Student: The target is a STAS/SEC14 domain-containing protein from Comamonadaceae.

Target sequence: MKSPVLRTSQFQSTAFSPHGEVALWFEDQILYYDVTGPLNTEVIECLAVAQTEFLKRIEPQGPWGSIAVCKISAVMGPECLARYGAMMATPKPAGKTPVATAFVMGPDVDGYRLMAPLFAKIYAGIQRPFLTVETLEAGRQWVCAQIAQAQKAQT

Starting minibinder: SKEIDEELMKILKKILKKFEKNPSPENEERLRFQVKKLLSYMESEESKKSFRKAFKEGLKEIKEKQ

Backbone model:
Amino acid sequence: MKSPVLRTSQFQSTAFSPHGEVALWFEDQILYYDVTGPLNTEVIECLAVAQTEFLKRIEPQGPWGSIAVCKISAVMGPECLARYGAMMATPKPAGKTPVATAFVMGPDVDGYRLMAPLFAKIYAGIQRPFLTVETLEAGRQWVCAQIAQAQKAQT
Amino acid sequence: SKEIDEELMKILKKILKKFEKNPSPENEERLRFQVKKLLSYMESEESKKSFRKAFKEGLKEIKEKQ
Repeated sequence: MKSPVLRTSQFQSTAFSPHGEVALWFEDQILYYDVTGPLNTEVIECLAVAQTEFLKRIEPQGPWGSIAVCKISAVMGPECLARYGAMMATPKPAGKTPVATAFVMGPDVDGYRLMAPLFAKIYAGIQRPFLTVETLEAGRQWVCAQIAQAQKAQT
Repeated sequence: SKEIDEELMKILKKILKKFEKNPSPENEERLRFQVKKLLSYMESEESKKSFRKAFKEGLKEIKEKQ
């Protein structure tokens, strides 16, 4: 069952037209982020709020994963990247973090080669399994395998 | 890092080409935003100068065709 969609623009108070948006929904133990870049620090701050609110509404049960589908541009300045890293490093209650994260970033996403290793460094720093893939199907296959592994470890 | 400057130039050329296909005030603001952020990754002032020059020349050529 697919959840309702929550958007970061619902948490912004100012005009933002050239600075992107993130939409969130939950389906089949995966939290999806539909990312329209390039993102700025304001959108990252809105994402932190939206994600917290969304997880309160969904209350995922058992191991779950996340997939960010990236569109247009992955370009993120060092300040914005540092803000995102700080968001990821913030301790969260049990069950409020995914067991694995995949980013879908193909060659049509501006800056994908530059940004992929920078994102991977953030996730390595919090010891969360992470990779970038070119297709949603590949992302789902990998994330589902990570979920299954975590489920088996619980039993 | 030595290959980072080459990658940044490739990104610049690609986003300029995208702007050329759809030049609007909103897309120019988006282009300028990305260029400013890409500059933050360059290691030397010489590289930044070359990058800025390539951007200015590329944007000028696009606008002269419009």

Tutor: All structures and outcomes here are computed predictions of the interface, not measurements.

Student: The first mutant is F33M. Phe33, on the binder's second helix, rests against target Pro38 and Asn40. What happens?

Tutor: It scores far below the starting design. Met33 finds no stable contact, the binder shifts, and its Ile11 and Ile15 lose their hold on the target. A flat ring probably seats against this loop better than a flexible chain.

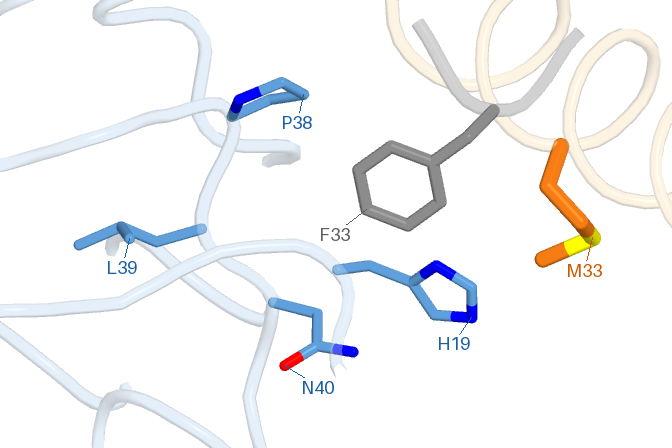
F33M beside target His19, Pro38, Leu39 and Asn40, with the old side chain gray, the new one orange and target residues blue. Only one of the repeated predictions is pictured each time, with dashes for its possible hydrogen bonds; the description keeps to bonds found in a majority of the models.

Student: What about E26K? Binder Glu26, also on the second helix, has no lasting contact with the target.

Tutor: That is expected to help, and the mutant becomes the template for further edits. Lys26 makes no lasting contact either, so the contacts don't explain the gain.

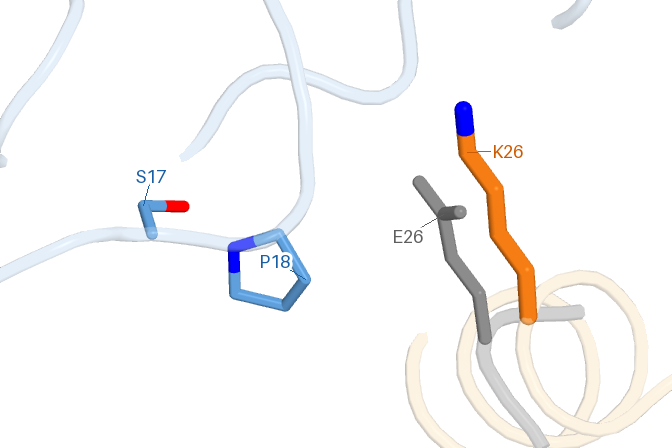
E26K near target Ser17 and Pro18.

Student: Next come I4L, K14L, F33E and Q34E together. On the first helix, Ile4 grazes target Leu114 and Lys14 hydrogen-bonds to the target's Pro107 backbone. Phe33 now touches target His19, Pro38 and Asn40, while Gln34 touches target Pro38 and bonds to Ser73.

Tutor: The mutant scores far below the template. Leu4 changes little, Leu14 loses the backbone bond, and Glu34 loses the bond to target Ser73. Glu33 hydrogen-bonds to target His19 but gives up the ring's other contacts. Any of these losses could contribute.

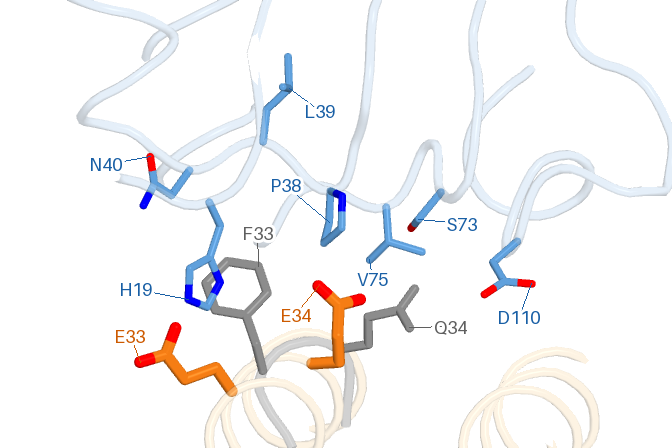
Q34E and F33E with target His19, Pro38, Asn40 and Ser73.

Student: And Q34I alone, replacing the glutamine that touches target Pro38 and bonds to Ser73?

Tutor: It is expected to hurt badly. Ile34 lies against target Pro38 and Val75, but its side chain cannot hydrogen-bond. The added nonpolar contact apparently doesn't make up for leaving target Ser73 without its partner.

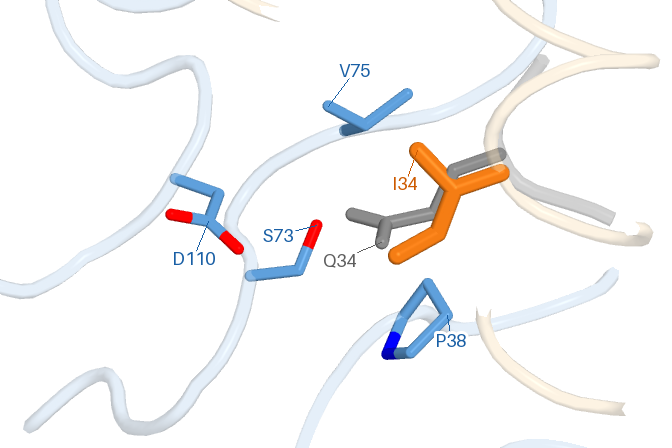
Q34I with target Pro38, Ser73, Val75 and Asp110.

Student: How does K37Q fare? Binder Lys37 lies against target Gly77.

Tutor: It scores above the template and is carried forward. Gln37 keeps that contact and adds a hydrogen bond to the glycine's backbone. A neutral amide likely suits the exposed backbone there.

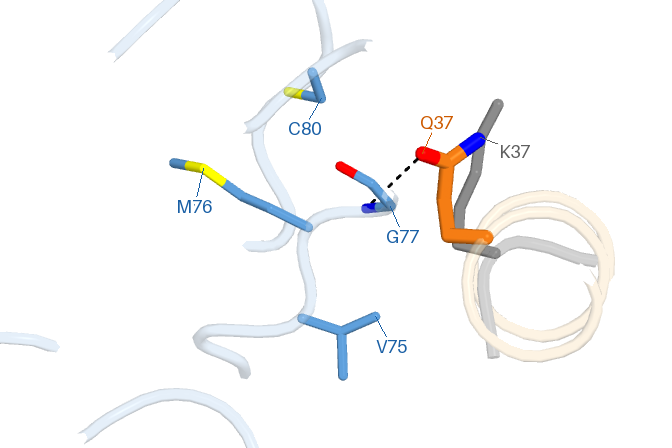
K37Q with target Val75, Met76, Gly77 and Cys80.

Student: Now I11V, I15V, E29V and Q34S. Ile11 touches target Gly111 and Leu114, and Ile15 touches target Asp110. Glu29 bonds to target Ser17 and touches His19, and Gln34 has its target partners Pro38 and Ser73.

Tutor: Together they are expected to hurt. Val15 keeps its contact, but Val11 no longer reaches target Leu114, and Val29 and Ser34 lose their hydrogen bonds and only skim the surface. Shorter side chains may loosen the fit, though no single edit can be blamed.

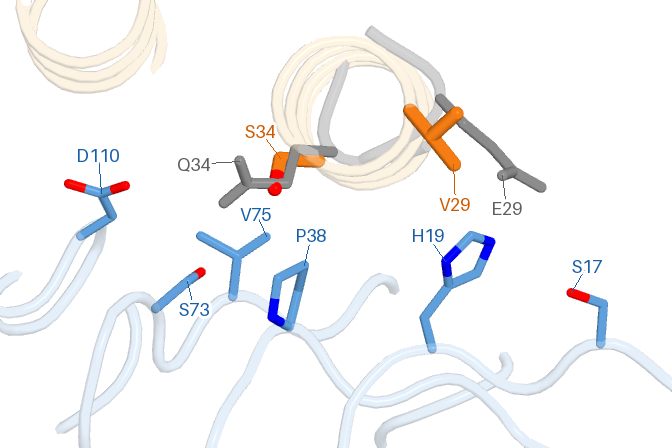
Q34S and E29V with target Ser17, His19, Pro38 and Ser73.

Student: What does Q34I do now that the template has Gln37? Gln34 still meets target Pro38 and Ser73.

Tutor: It scores below this template too, though less severely. Ile34 again trades the hydrogen bond for contact with target Val75, which supports the idea that this position needs a polar group.

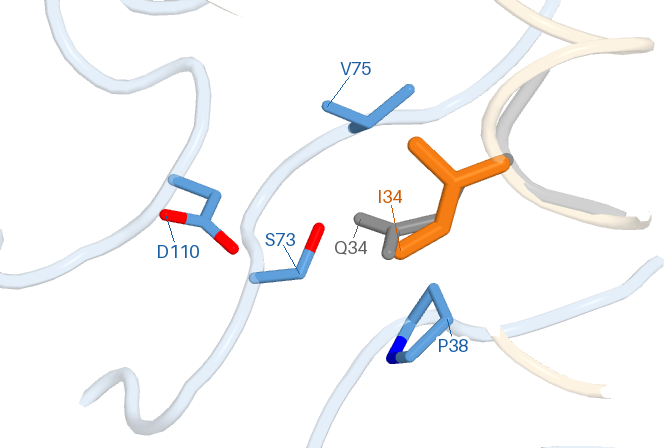
Q34I with target Pro38, Ser73, Val75 and Asp110.

Student: Then F33Y. In this template, Phe33 sits against target His19, Pro38, Leu39 and Asn40.

Tutor: The score is about level, so Phe33 stays. Tyr33 keeps most of the ring's contacts and bonds to the target's Leu39 backbone, while binder Gln37 loses its bond to target Gly77. The gain and loss may cancel.

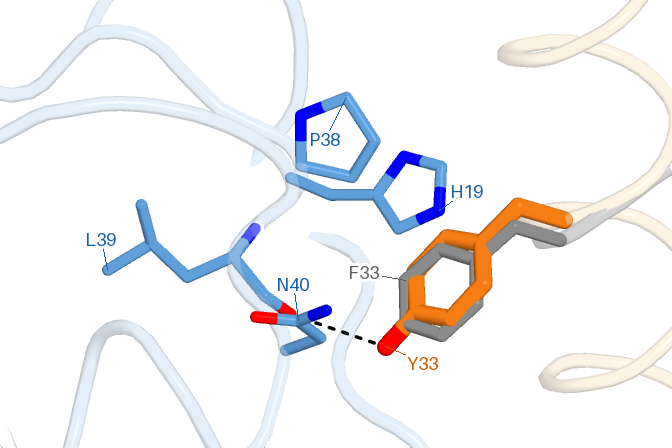
F33Y with target His19, Pro38, Leu39 and Asn40.

Student: Suppose F33Y comes with E7L, I15M and S40G. Phe33 has those same neighbors, Glu7 touches target Arg113, Ile15 touches target Asp110, and Ser40 touches target Pro78.

Tutor: This mutant scores above the template and takes its place. Leu7 reaches target Leu114 as well as Arg113, and Tyr33 bonds to the target's Leu39 backbone. Met15 stays on target Asp110, Gly40 only brushes target Pro78, and binder Gln34 gains contact with target Val75. Extra nonpolar contact may help, but the credit belongs to the set, since F33Y alone made little difference.

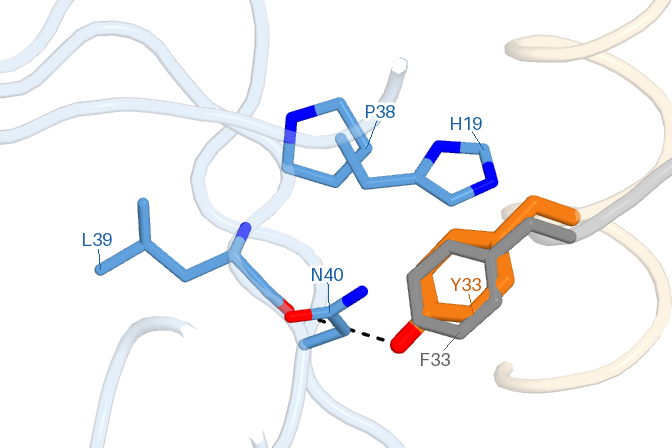
F33Y with target His19, Pro38, Leu39 and Asn40.

Student: What about M15Y, where binder Met15 rests on target Asp110?

Tutor: Expect that to hurt a great deal. Tyr15 adds contact with target Val75 and a bond to the target's Gly111 backbone. However, binder Ile11 loses target Gly111, Lys18 loses its bond to target Ile72, and Tyr33 loses target Asn40. The bulky ring probably makes room at its neighbors' expense.

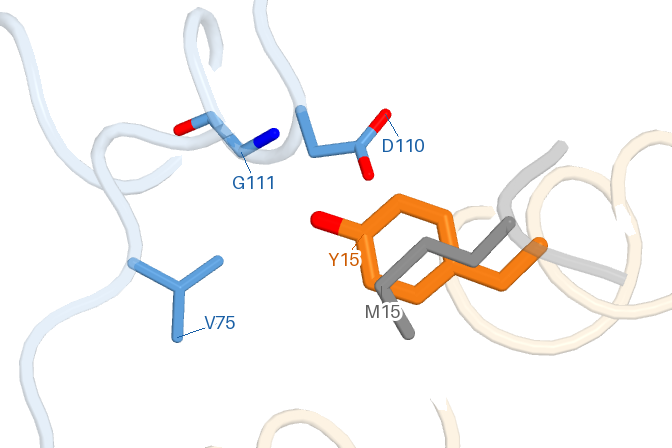
M15Y with target Val75, Asp110 and Gly111.

Student: And E29N? Binder Glu29 now lies against target Pro18 and His19.

Tutor: The score hardly moves, and the template stands. Asn29 makes no lasting contact, which suggests that this edge of the interface contributes little.

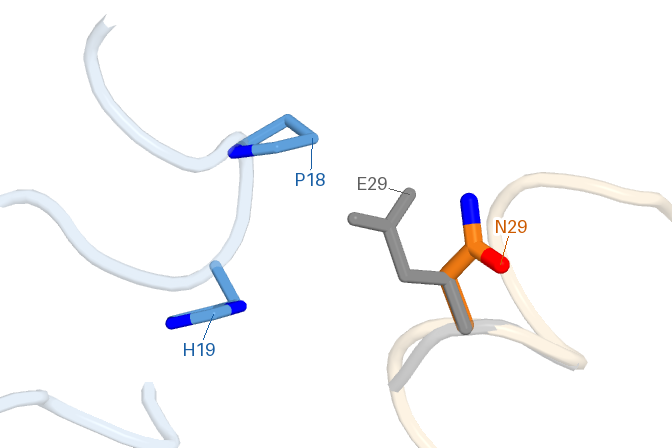
E29N near target Pro18 and His19.

Student: Next is Y41V. Binder Tyr41 bonds to the target's Met76 backbone and touches that residue, Gly77, Pro78, Leu114 and Leu118.

Tutor: The mutant falls below the template. Val41 just grazes target Pro78, and binder Gln34 loses target Val75. Valine seems too short to span this largely nonpolar patch, and it has no hydroxyl for the backbone bond.

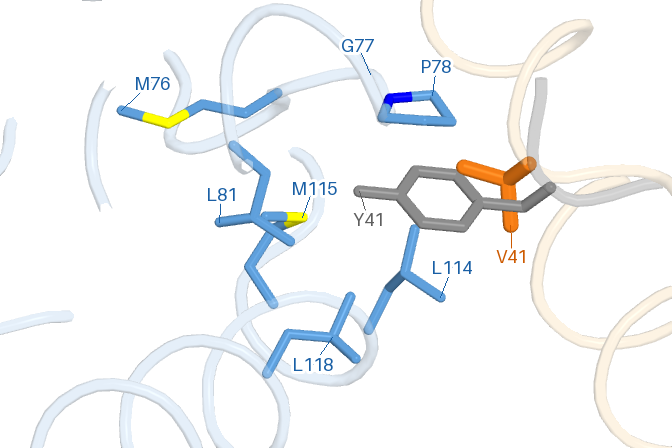
Y41V with target Met76, Gly77, Pro78, Leu114 and Leu118.

Student: Consider K18D, E29K, R30K and Q37K together. Lys18 forms a salt bridge with target Asp110 and bonds to the backbones of target Ile72 and Asp108. Glu29 touches target Pro18 and His19, Arg30 touches target Pro38 and Ile72, and Gln37 bonds to target Gly77.

Tutor: They score far below the template. Asp18 puts a negative charge beside target Asp110, Lys29 and Lys30 make no stable contacts, and Lys37 loses the backbone bond. Repulsion is a plausible cause, but it can't be separated from the other losses, and lysine at 37 has already scored below glutamine.

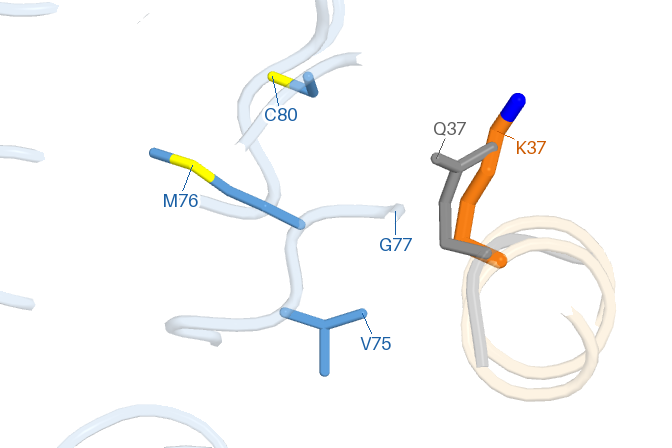
Q37K with target Val75, Met76, Gly77 and Cys80.

Student: How about Q34K? Binder Gln34 touches target Pro38 and Val75 and bonds to Ser73.

Tutor: A large drop is predicted. Lys34 holds no contact, binder Arg30 comes away from target Pro38 and Ile72, and binder Lys18 loses its bond to target Ile72. Polarity alone seems insufficient, as a long, charged side chain may not fit here.

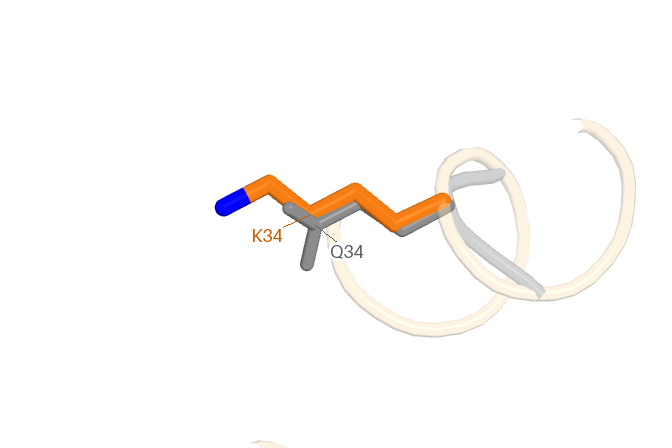
Q34K, with the old binder laid onto the new pose and no target residue close enough to draw.

Student: And Q34N, replacing that same glutamine beside target Pro38, Ser73 and Val75?

Tutor: It scores about even, so Gln34 remains. Asn34 bonds to target Ser73 and Asp110 and touches Val75, though binder Tyr33 loses its bond to target Leu39. A neutral amide that reaches target Ser73 appears to be what matters.

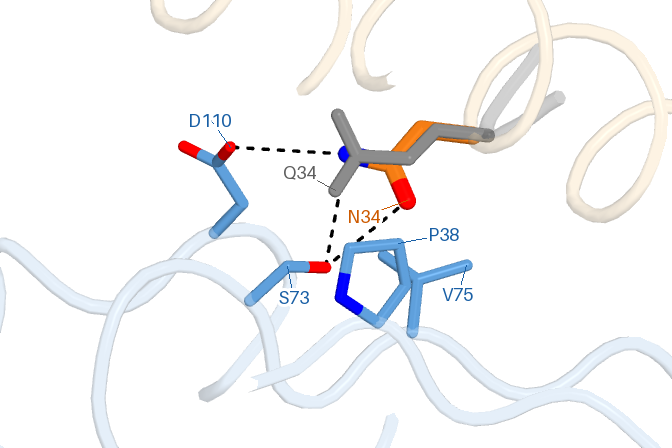
Q34N with target Pro38, Ser73, Val75 and Asp110.

Student: What of K49R? Lys49, on the binder's third helix, has no regular contact with the target.

Tutor: It is expected neither to help nor to hurt, and isn't kept. Arg49 preserves the charge and also stays clear of the target, which probably explains the indifference.

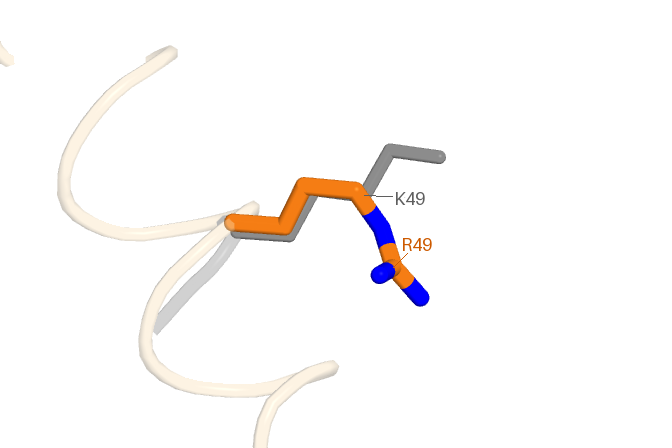
K49R, with no target residue close enough to draw.

Student: K26E restores the original glutamate, where binder Lys26 now brushes target Pro18. Does it matter?

Tutor: The mutant scores much like the template, which keeps Lys26. Glu26 has no lasting contact. The earlier gain from lysine may therefore depend on the surrounding design, and it is weak evidence for a charge preference.

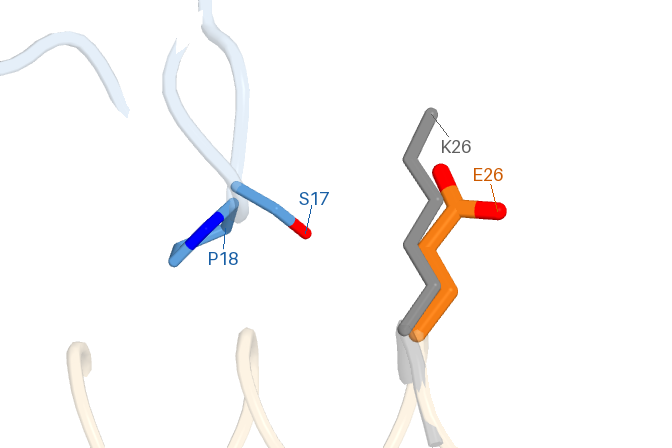
K26E near target Ser17 and Pro18.

Student: And K26H, replacing the lysine that grazes target Pro18?

Tutor: Again the score is essentially unchanged, and the template stays. His26 touches target Pro18 just as lightly, so this position seems tolerant.

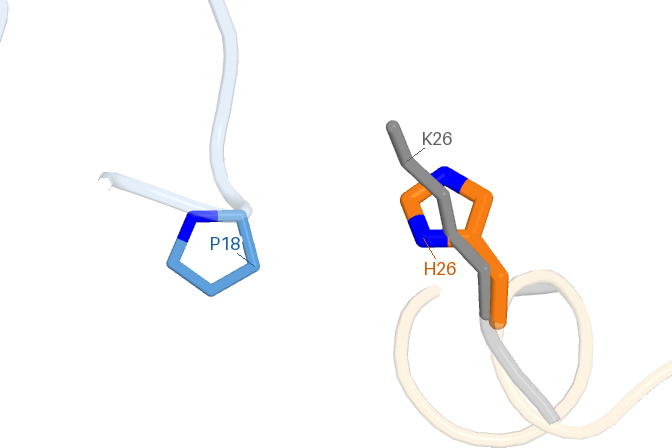
K26H near target Pro18.

Student: Which design comes out best overall?

Tutor: The template carrying E7L, I15M, E26K, F33Y, K37Q and S40G. It scores far above the start, and its interface is predicted with confidence.

Final sequence: SKEIDELLMKILKKMLKKFEKNPSPKNEERLRYQVKQLLGYMESEESKKSFRKAFKEGLKEIKEKQ

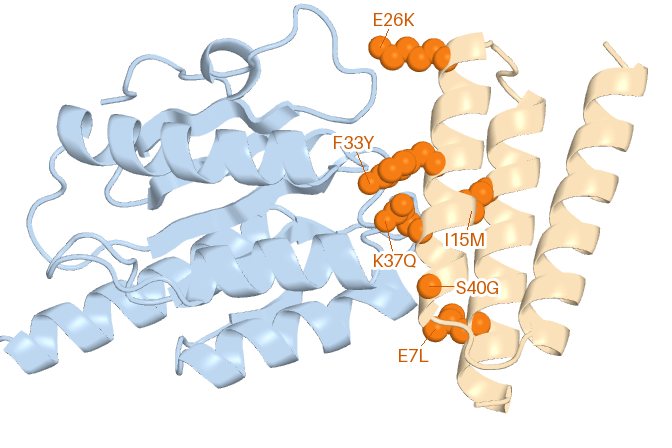
The final complex, with the target pale blue, the binder pale orange and side chains that differ from the start as orange spheres.

Student: So what does this target want from a binder?

Tutor: On the binder's second helix, the predictions favor an aromatic ring at 33, phenylalanine or tyrosine, against the target loop around Pro38. They favor a neutral amide at 34 for target Ser73, glutamine at 37 for the target's Gly77 backbone, and tyrosine at 41 to reach from target Met76 to Leu114 and Leu118. Binder Arg30 and Leu38 add contacts alongside.

On the first helix, the best model has nonpolar Leu7 and Ile11 against target Leu114, Met15 and Lys18 at target Asp110, and Lys14 bonding to the target's Pro107 backbone. Support for these is less direct, since most were changed only in groups. Binder positions 26, 29 and 49 tolerate the single edits tried.

The predictions argue against losing the ring at 33, putting isoleucine or lysine at 34, shrinking 41 to valine, or crowding 15 with tyrosine, and more tentatively against an acid at 18. A new contact is unlikely to pay if it displaces those around it.